# Side-chain swaps in a minibinder against an anti-sigma factor antagonist

The target is an anti-sigma factor antagonist from an Acidobacteriota bacterium.

Target sequence: MTPRPGAGRDFELTDIAVTEERDHDVLVLLPAGSLDSGNVHKFESIVMAHVNNGERRLIVDFSGLNFVSSAGLRVFIIAARALQARMGQIILCSMKNHVEDVFRVSGIYRVITIKESRAAALAALAALA

Starting minibinder: PSEDFEAWLTKDGAIIIELKGKEYIFPKNDEKMTLADFIEEHPDELTDEQLDKMLKLFFKRAQ

Here is the predicted structure of the unmutated complex.
């Protein structure tokens, strides 16, 4: 086993746990672990099921995420577009620096609101209402 | 086919991709032509591997 980059690849990143919390009409999703190509479809299914069931205000709290792959970026962009079509919003928050770097270089800040904390994300949603 | 994808970083800092016979240009200082904008407009056109290659180029450009 080679624990360096490029070794022990997706087999060490087997699952992603998603906790759900509710604050009035806001659904907060708290994925934990690493979001990669091996589990991104599971996470996408969870998010899109909520959107399709009528949730319109989502926060994704990144405090438990240590890594997000390019495939993970796509999920958030797709979710944001789906919510926009339904007059809803998604806000991302609480990213560690290296995860934030992935989002920064992609330009995702132009597409999705990102806040430093859940409290800031809640305030931003209240301001948009 | 998959061979219809090429991507590279120019000396001037632009990122160019060729995908299915079309060319897309991401100038270094154009905040309206980002990877996220491309994904938003073309959500299903890139494989995970192609998207990863593009992200690496954006990281290389950002330093």
């Amino acid at each position: 086993m080679t624990p360096r980059p490029g070794a022990g690849r997706d087999f060490e990143l087997t699952d992603i746990a998603v906790t759900e919390e509710r604050d009035h009409d806001v659904l907060v999703l708290l994925p934990a672990g690493s979001l990669d190509s091996g589990n991104v479809h599971k996470f996408e299914s969870i998010v899109m099921a909520h959107v399709n069931n009528g949730e319109r205000r989502l926060i994704v709290d990144f405090s438990g995420l240590n890594f997000v792959s390019s495939a993970g970026l796509r999920v958030f962009i797709i979710a944001a577009r789906a919510l926009q079509a339904r007059m809803g919003q998604i806000i991302l928050c609480s990213m560690k620096n290296h995860v934030e770097d992935v989002f920064r270089v992609s330009g995702i800040y132009r597409v999705i609101t990102i806040k430093e904390s859940r409290a800031a994300a809640l305030a931003a949603l209240a301001a948009l209402a | 086919p998959s061979e219809d994808f090429e991507a590279w970083l120019t000396k001037d800092g632009a990122i160019i991709i060729e995908l299915k016979g079309k060319e897309y240009i991401f100038p270094k200082n154009d905040e309206k032509m980002t990877l996220a904008d491309f994904i938003e407009e073309h959500p299903d056109e890139l494989t995970d591997e192609q998207l990863d290659k593009m992200l690496k180029l954006f990281f290389k450009r950002a330093q």

Every structure and every gain, loss or tie described here was computed, not measured.

## 1. I39F/F59D

In the starting design, the first baseline, I39 in helix 1 packed against target R74 and I77, and F59 in helix 2 against target D101, V102 and V105. With both swapped, predicted affinity decreased sharply. No reliable binding pose emerged. Phenylalanine may have crowded position 39, or aspartate may have suited an acidic and nonpolar patch poorly.

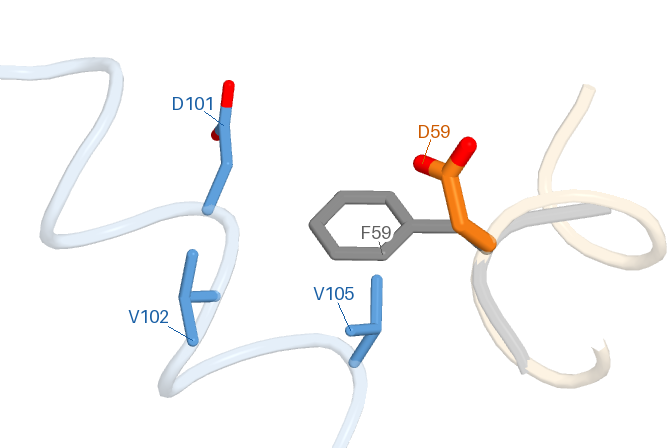
F59D overlaid on the baseline pose near target D101, V102 and V105, with the old side chain gray, the new one orange and target residues blue. Each close-up shows one of several predicted models, with close polar atoms joined by dashes; the discussion ignores those that don't recur across predictions.

## 2. A36Y/L51H

A36 in helix 1 made a backbone hydrogen bond with target S106 and lay against G107 and I108, while L51 in helix 2 touched target S70 and R74. The variant ranked far lower. Its placement was uncertain, and either the bulky tyrosine or the more polar histidine could have been responsible.

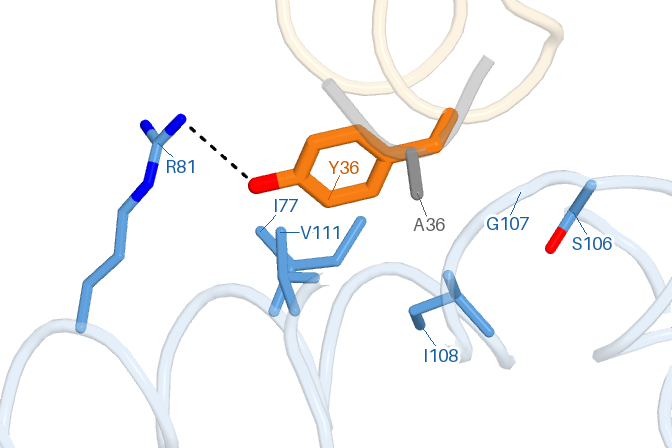
A36Y beside target S106, G107 and I108.

## 3. D37E/E40M

In helix 1, D37 formed a salt bridge with target R110, and E40 touched target I77 and hydrogen-bonded to R81 through the backbone. This pair was predicted to be beneficial and became the baseline.

E37 now lay against target V111. M40 kept the backbone bond and packed on target I77, R81 and V111, while binder P43 gained contact with R81. Methionine plausibly covered this largely nonpolar patch better, though neither swap was tested alone.

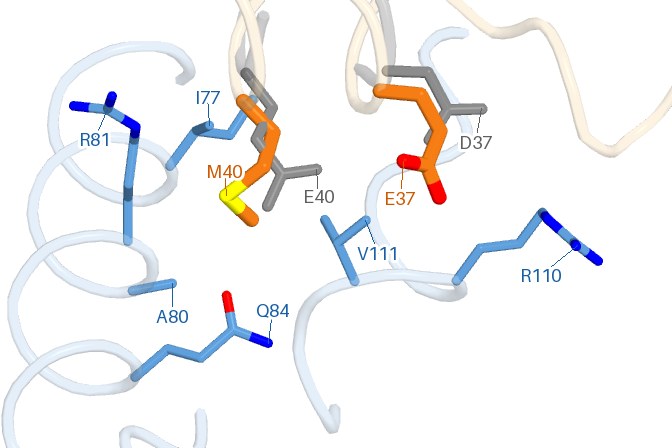
D37E/E40M with target I77, R81, R110 and V111.

## 4. E37L

The newly installed E37 rested on target V111. Leucine made a far poorer predicted binder, with no dependable pose. Although leucine should suit a valine neighbor, an acid may have mattered more here, close to the positive charge of target R110.

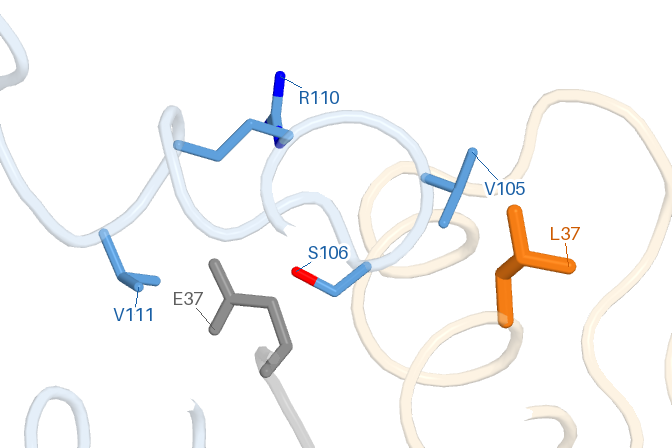
E37L overlaid on the baseline pose near target R110 and V111.

## 5. L55M

In the baseline, L55 in helix 2 touched target S70. Predicted affinity increased with methionine, and the swap was kept. M55 retained S70 and also reached target V102, probably because its longer, unbranched chain could extend to that nonpolar surface.

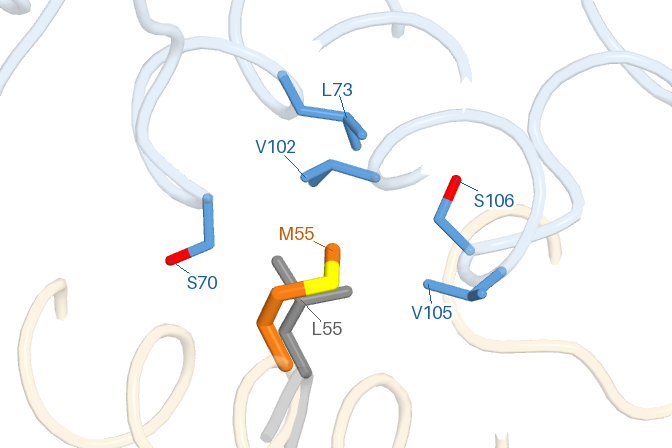
L55M among target S70, L73 and V102.

## 6. L51E

L51 sat against target S70 and R74. Glutamate was predicted to be strongly deleterious. E51 formed a salt bridge with R74 but left S70, and the binder also lost I39's packing on R74 and D52's backbone bond to S70. The new charge pair apparently could not repay the disturbed packing.

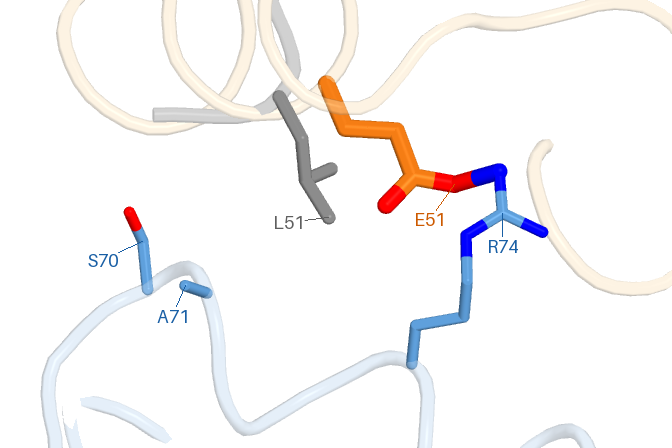
L51E next to target S70, A71 and R74.

## 7. A36K

A36 nestled against target G107 and I108, its backbone bonded to that of S106. The lysine variant ranked far below the baseline and could not be placed with confidence. Such a close approach of backbones probably left little room for a long, charged side chain.

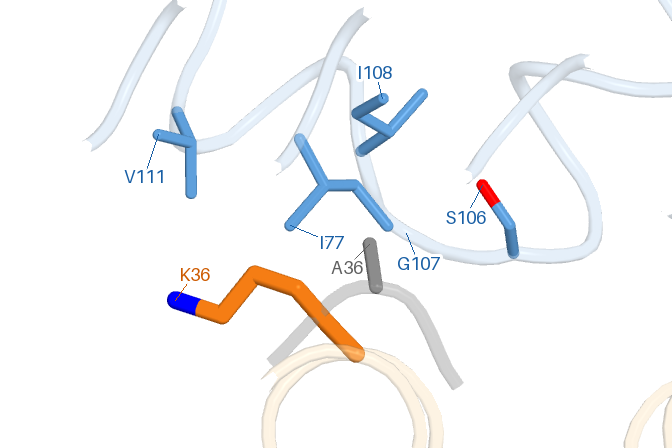
A36K near target I77, G107 and I108.

## 8. A36E

The same alanine, beside target S106, G107 and I108, next became glutamate. Predicted affinity fell steeply, and the pose was again unreliable. Since opposite charges fared alike, size or the cost of burying any charge was the likely cause.

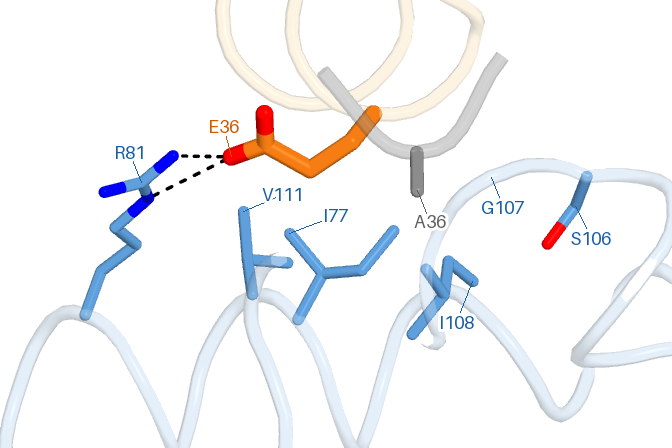
A36E near target I77, G107 and I108.

## 9. A36M/I39V

These swaps replaced A36, against target G107 and I108, and I39, against target R74 and I77. The result was a much poorer predicted binder.

M36 kept alanine's contacts and added target I77, but V39 only grazed I77 and R81, and binder D52 lost its bond to target S70. Methionine may have wedged the surfaces apart, or valine may have been too short.

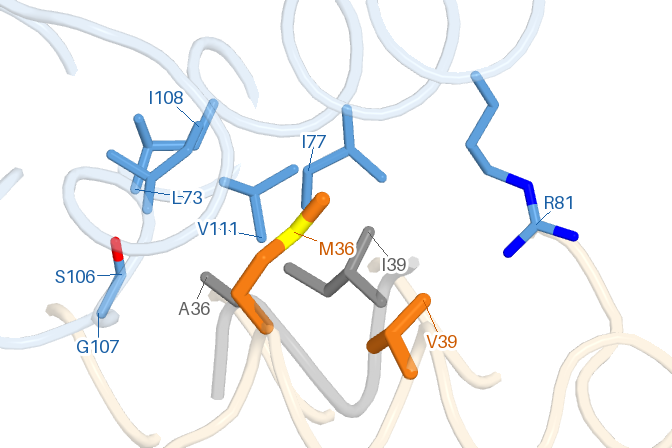
A36M/I39V with target I77, R81, G107 and I108.

## 10. D30E

D30, in a binder loop, had no lasting contact with the target. The swap was predicted to be neutral and was not kept. E30 made no lasting contact either, so little change was to be expected with the charge preserved.

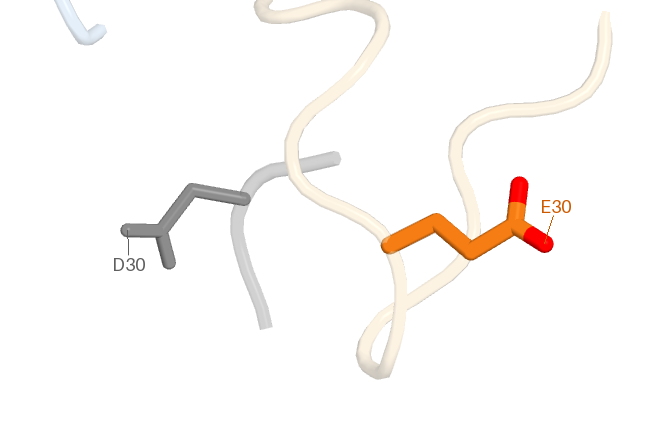
D30E with the old binder overlaid on the new pose and no target residue near enough to draw.

## 11. D48L/D52E

In helix 2, D48 formed a salt bridge with target R74, hydrogen-bonded to H41 and touched A71, while D52 had a backbone hydrogen bond with target S70. Predicted affinity decreased. L48 kept only the A71 contact, and E52 merely brushed target S37, S70 and A71. Lost polar interactions at either position could account for the decline.

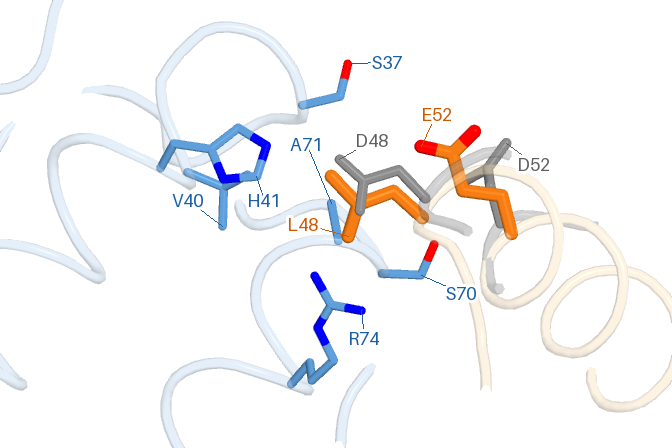
D48L/D52E facing target H41, S70, A71 and R74.

## 12. D52I

This time D52, with its backbone bond to target S70, was swapped alone. The variant ranked lower. I52 packed on target A71 and binder M55 gained target L73 and V105, but the S70 bond disappeared. That bond, or a polar residue beside it, seemed worth more than the extra nonpolar contact.

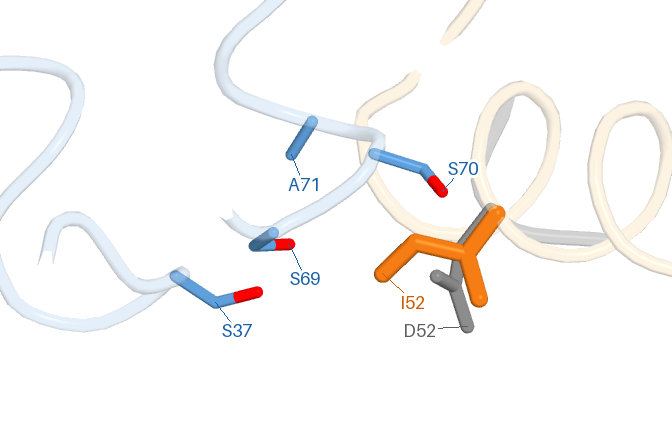
D52I beside target S70 and A71.

## 13. F59V

F59 in helix 2 lay on target V102 and V105. Valine gave a better predicted binder, which became the baseline. Yet V59 only skimmed V105, so the contacts did not explain the gain. Removing the large ring may have let the helix settle more comfortably.

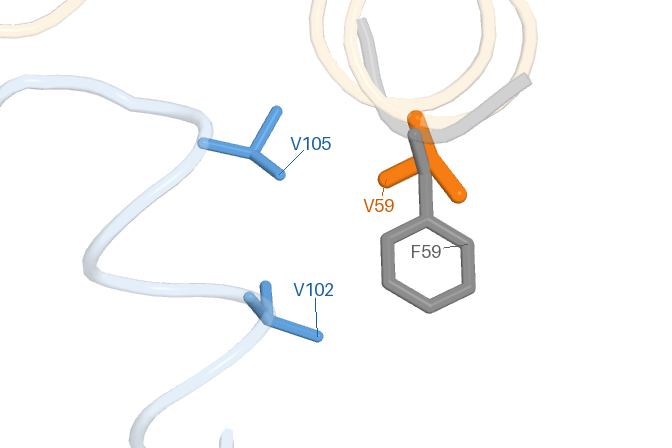
F59V opposite target V102 and V105.

## 14. M55S

M55 spanned target S70 and V102. Shortening it to serine was predicted to be deleterious. S55 hydrogen-bonded to S70 but no longer reached V102. As with the earlier move from leucine to methionine, nonpolar reach appeared to count here.

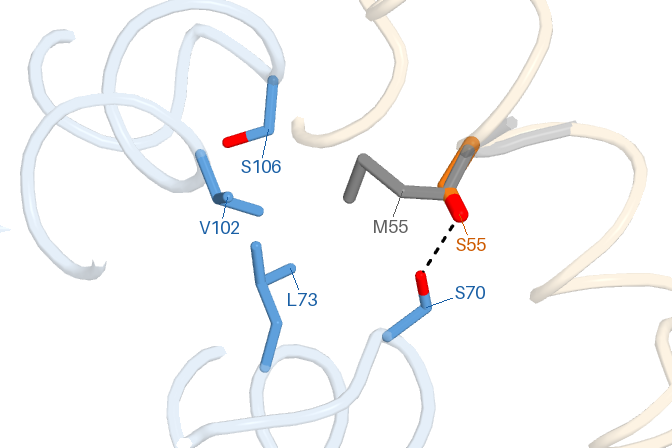
M55S with target S70 and V102.

## 15. P43I

P43, in the loop following helix 1, rested against target R81. Isoleucine caused a large decrease in predicted affinity.

I43 touched target I77, I78 and R81, but other contacts gave way: binder A36 left target G107, I39 left R74, and M40 lost its backbone bond to R81. Proline's rigid ring may have held the loop in a shape that seated the helix.

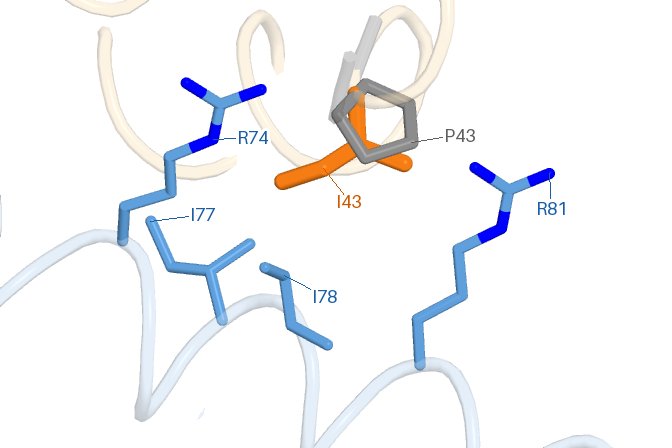
P43I against target I77, I78 and R81.

## 16. P43L

The same proline on target R81 was then swapped for leucine. This variant also ranked lower, though less severely. L43 spread across target R74, I77, I78 and R81, while binder A36 lost target G107 and L51 lost S70. Again, local gains seemed to come at the expense of the wider fit.

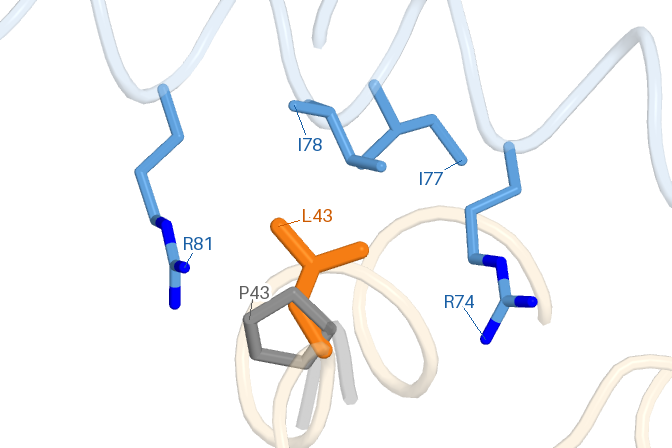
P43L against target R74, I77, I78 and R81.

## 17. D48M/L51N

D48 touched target A71 and paired with R74, and L51 packed on target S70 and R74. Replacing both was predicted to be highly deleterious.

M48 shifted to target V40 and H41, N51 hardly reached R74, and binder I39 and L46 also lost their hold on that arginine. Dismantling the cluster around R74 was the likely cost, though it could not be assigned to one swap.

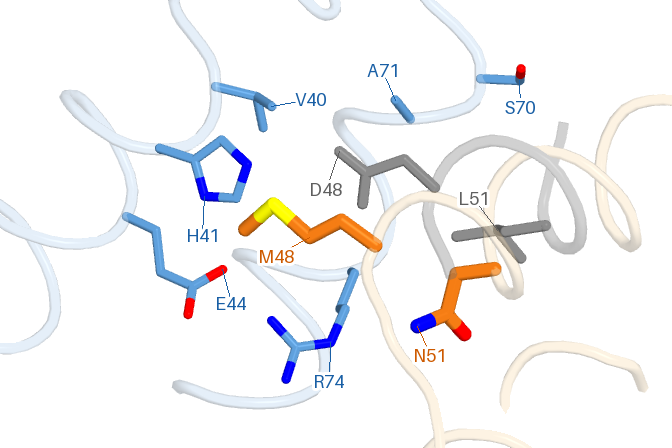
D48M/L51N with target V40, H41, S70 and R74.

## 18. T34S

T34, in the loop before helix 1, touched target G107. The serine variant ranked about level with the baseline, which stayed in place. S34 made only glancing contact with target S106 and G107, suggesting that threonine's methyl group contributed little.

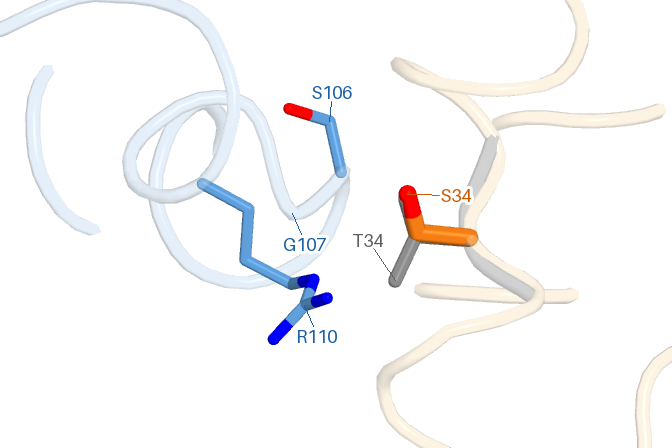
T34S near target S106, G107 and R110.

## 19. M40D/L51M

M40 covered target I77, R81 and V111, and L51 lay on target S70 and R74. Predicted affinity dropped markedly.

D40 formed a salt bridge with R81 but gave up V111 and the backbone bond to R81. M51 touched target A71 and R74 and made a backbone bond with S70, while binder P43 lost R81. Reduced nonpolar cover at position 40 was a plausible cause, but the leucine's removal may also have mattered.

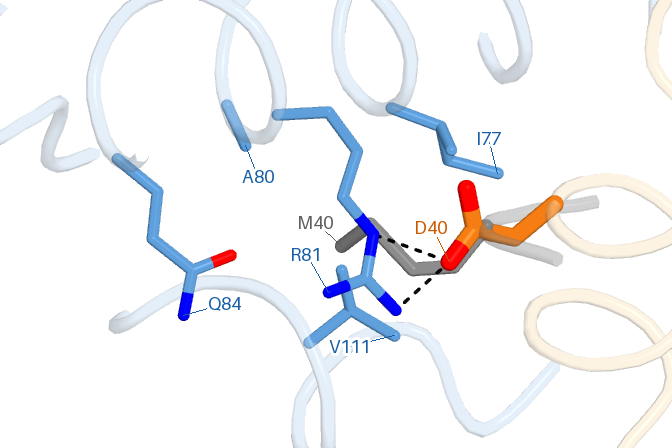
M40D near target I77, R81 and V111.

## What this target wants from a binder

The best design was variant 13, carrying D37E/E40M/L55M/F59V. It ranked far above the start, with a confidently predicted interface.

Final sequence: PSEDFEAWLTKDGAIIIELKGKEYIFPKNDEKMTLAEFIMEHPDELTDEQLDKMMKLFVKRAQ

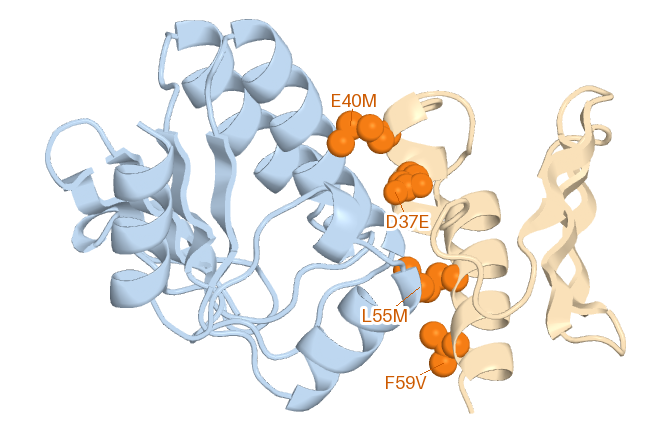
The final complex, with the target pale blue, the binder pale orange and side chains that differ from the start as orange spheres.

Along helix 1, the predictions favor a close fit, with the backbones of L35 and A36 bonded to target S106. Position 36 appears to need a small residue, as every variant enlarging it ranked far lower. Position 37 favors an acid, and in the final model E37 formed a salt bridge with target R110. Nonpolar I39 and M40 covered target I77 and its neighbors, though neither was tested alone. Proline was preferred at 43, against target R81.

Along helix 2, the predictions favor keeping D48 and L51 around target R74, aspartate at 52 by target S70, and methionine at 55 to reach target V102. Valine outranked phenylalanine at 59. Binder positions 30 and 34 tolerated conservative swaps.

The models argue against bulk or charge at 36, charge at 51 and larger nonpolar residues at 43. They also warn against judging a swap by its new contacts alone: added salt bridges and packing repeatedly accompanied lower predicted affinity when existing contacts were lost.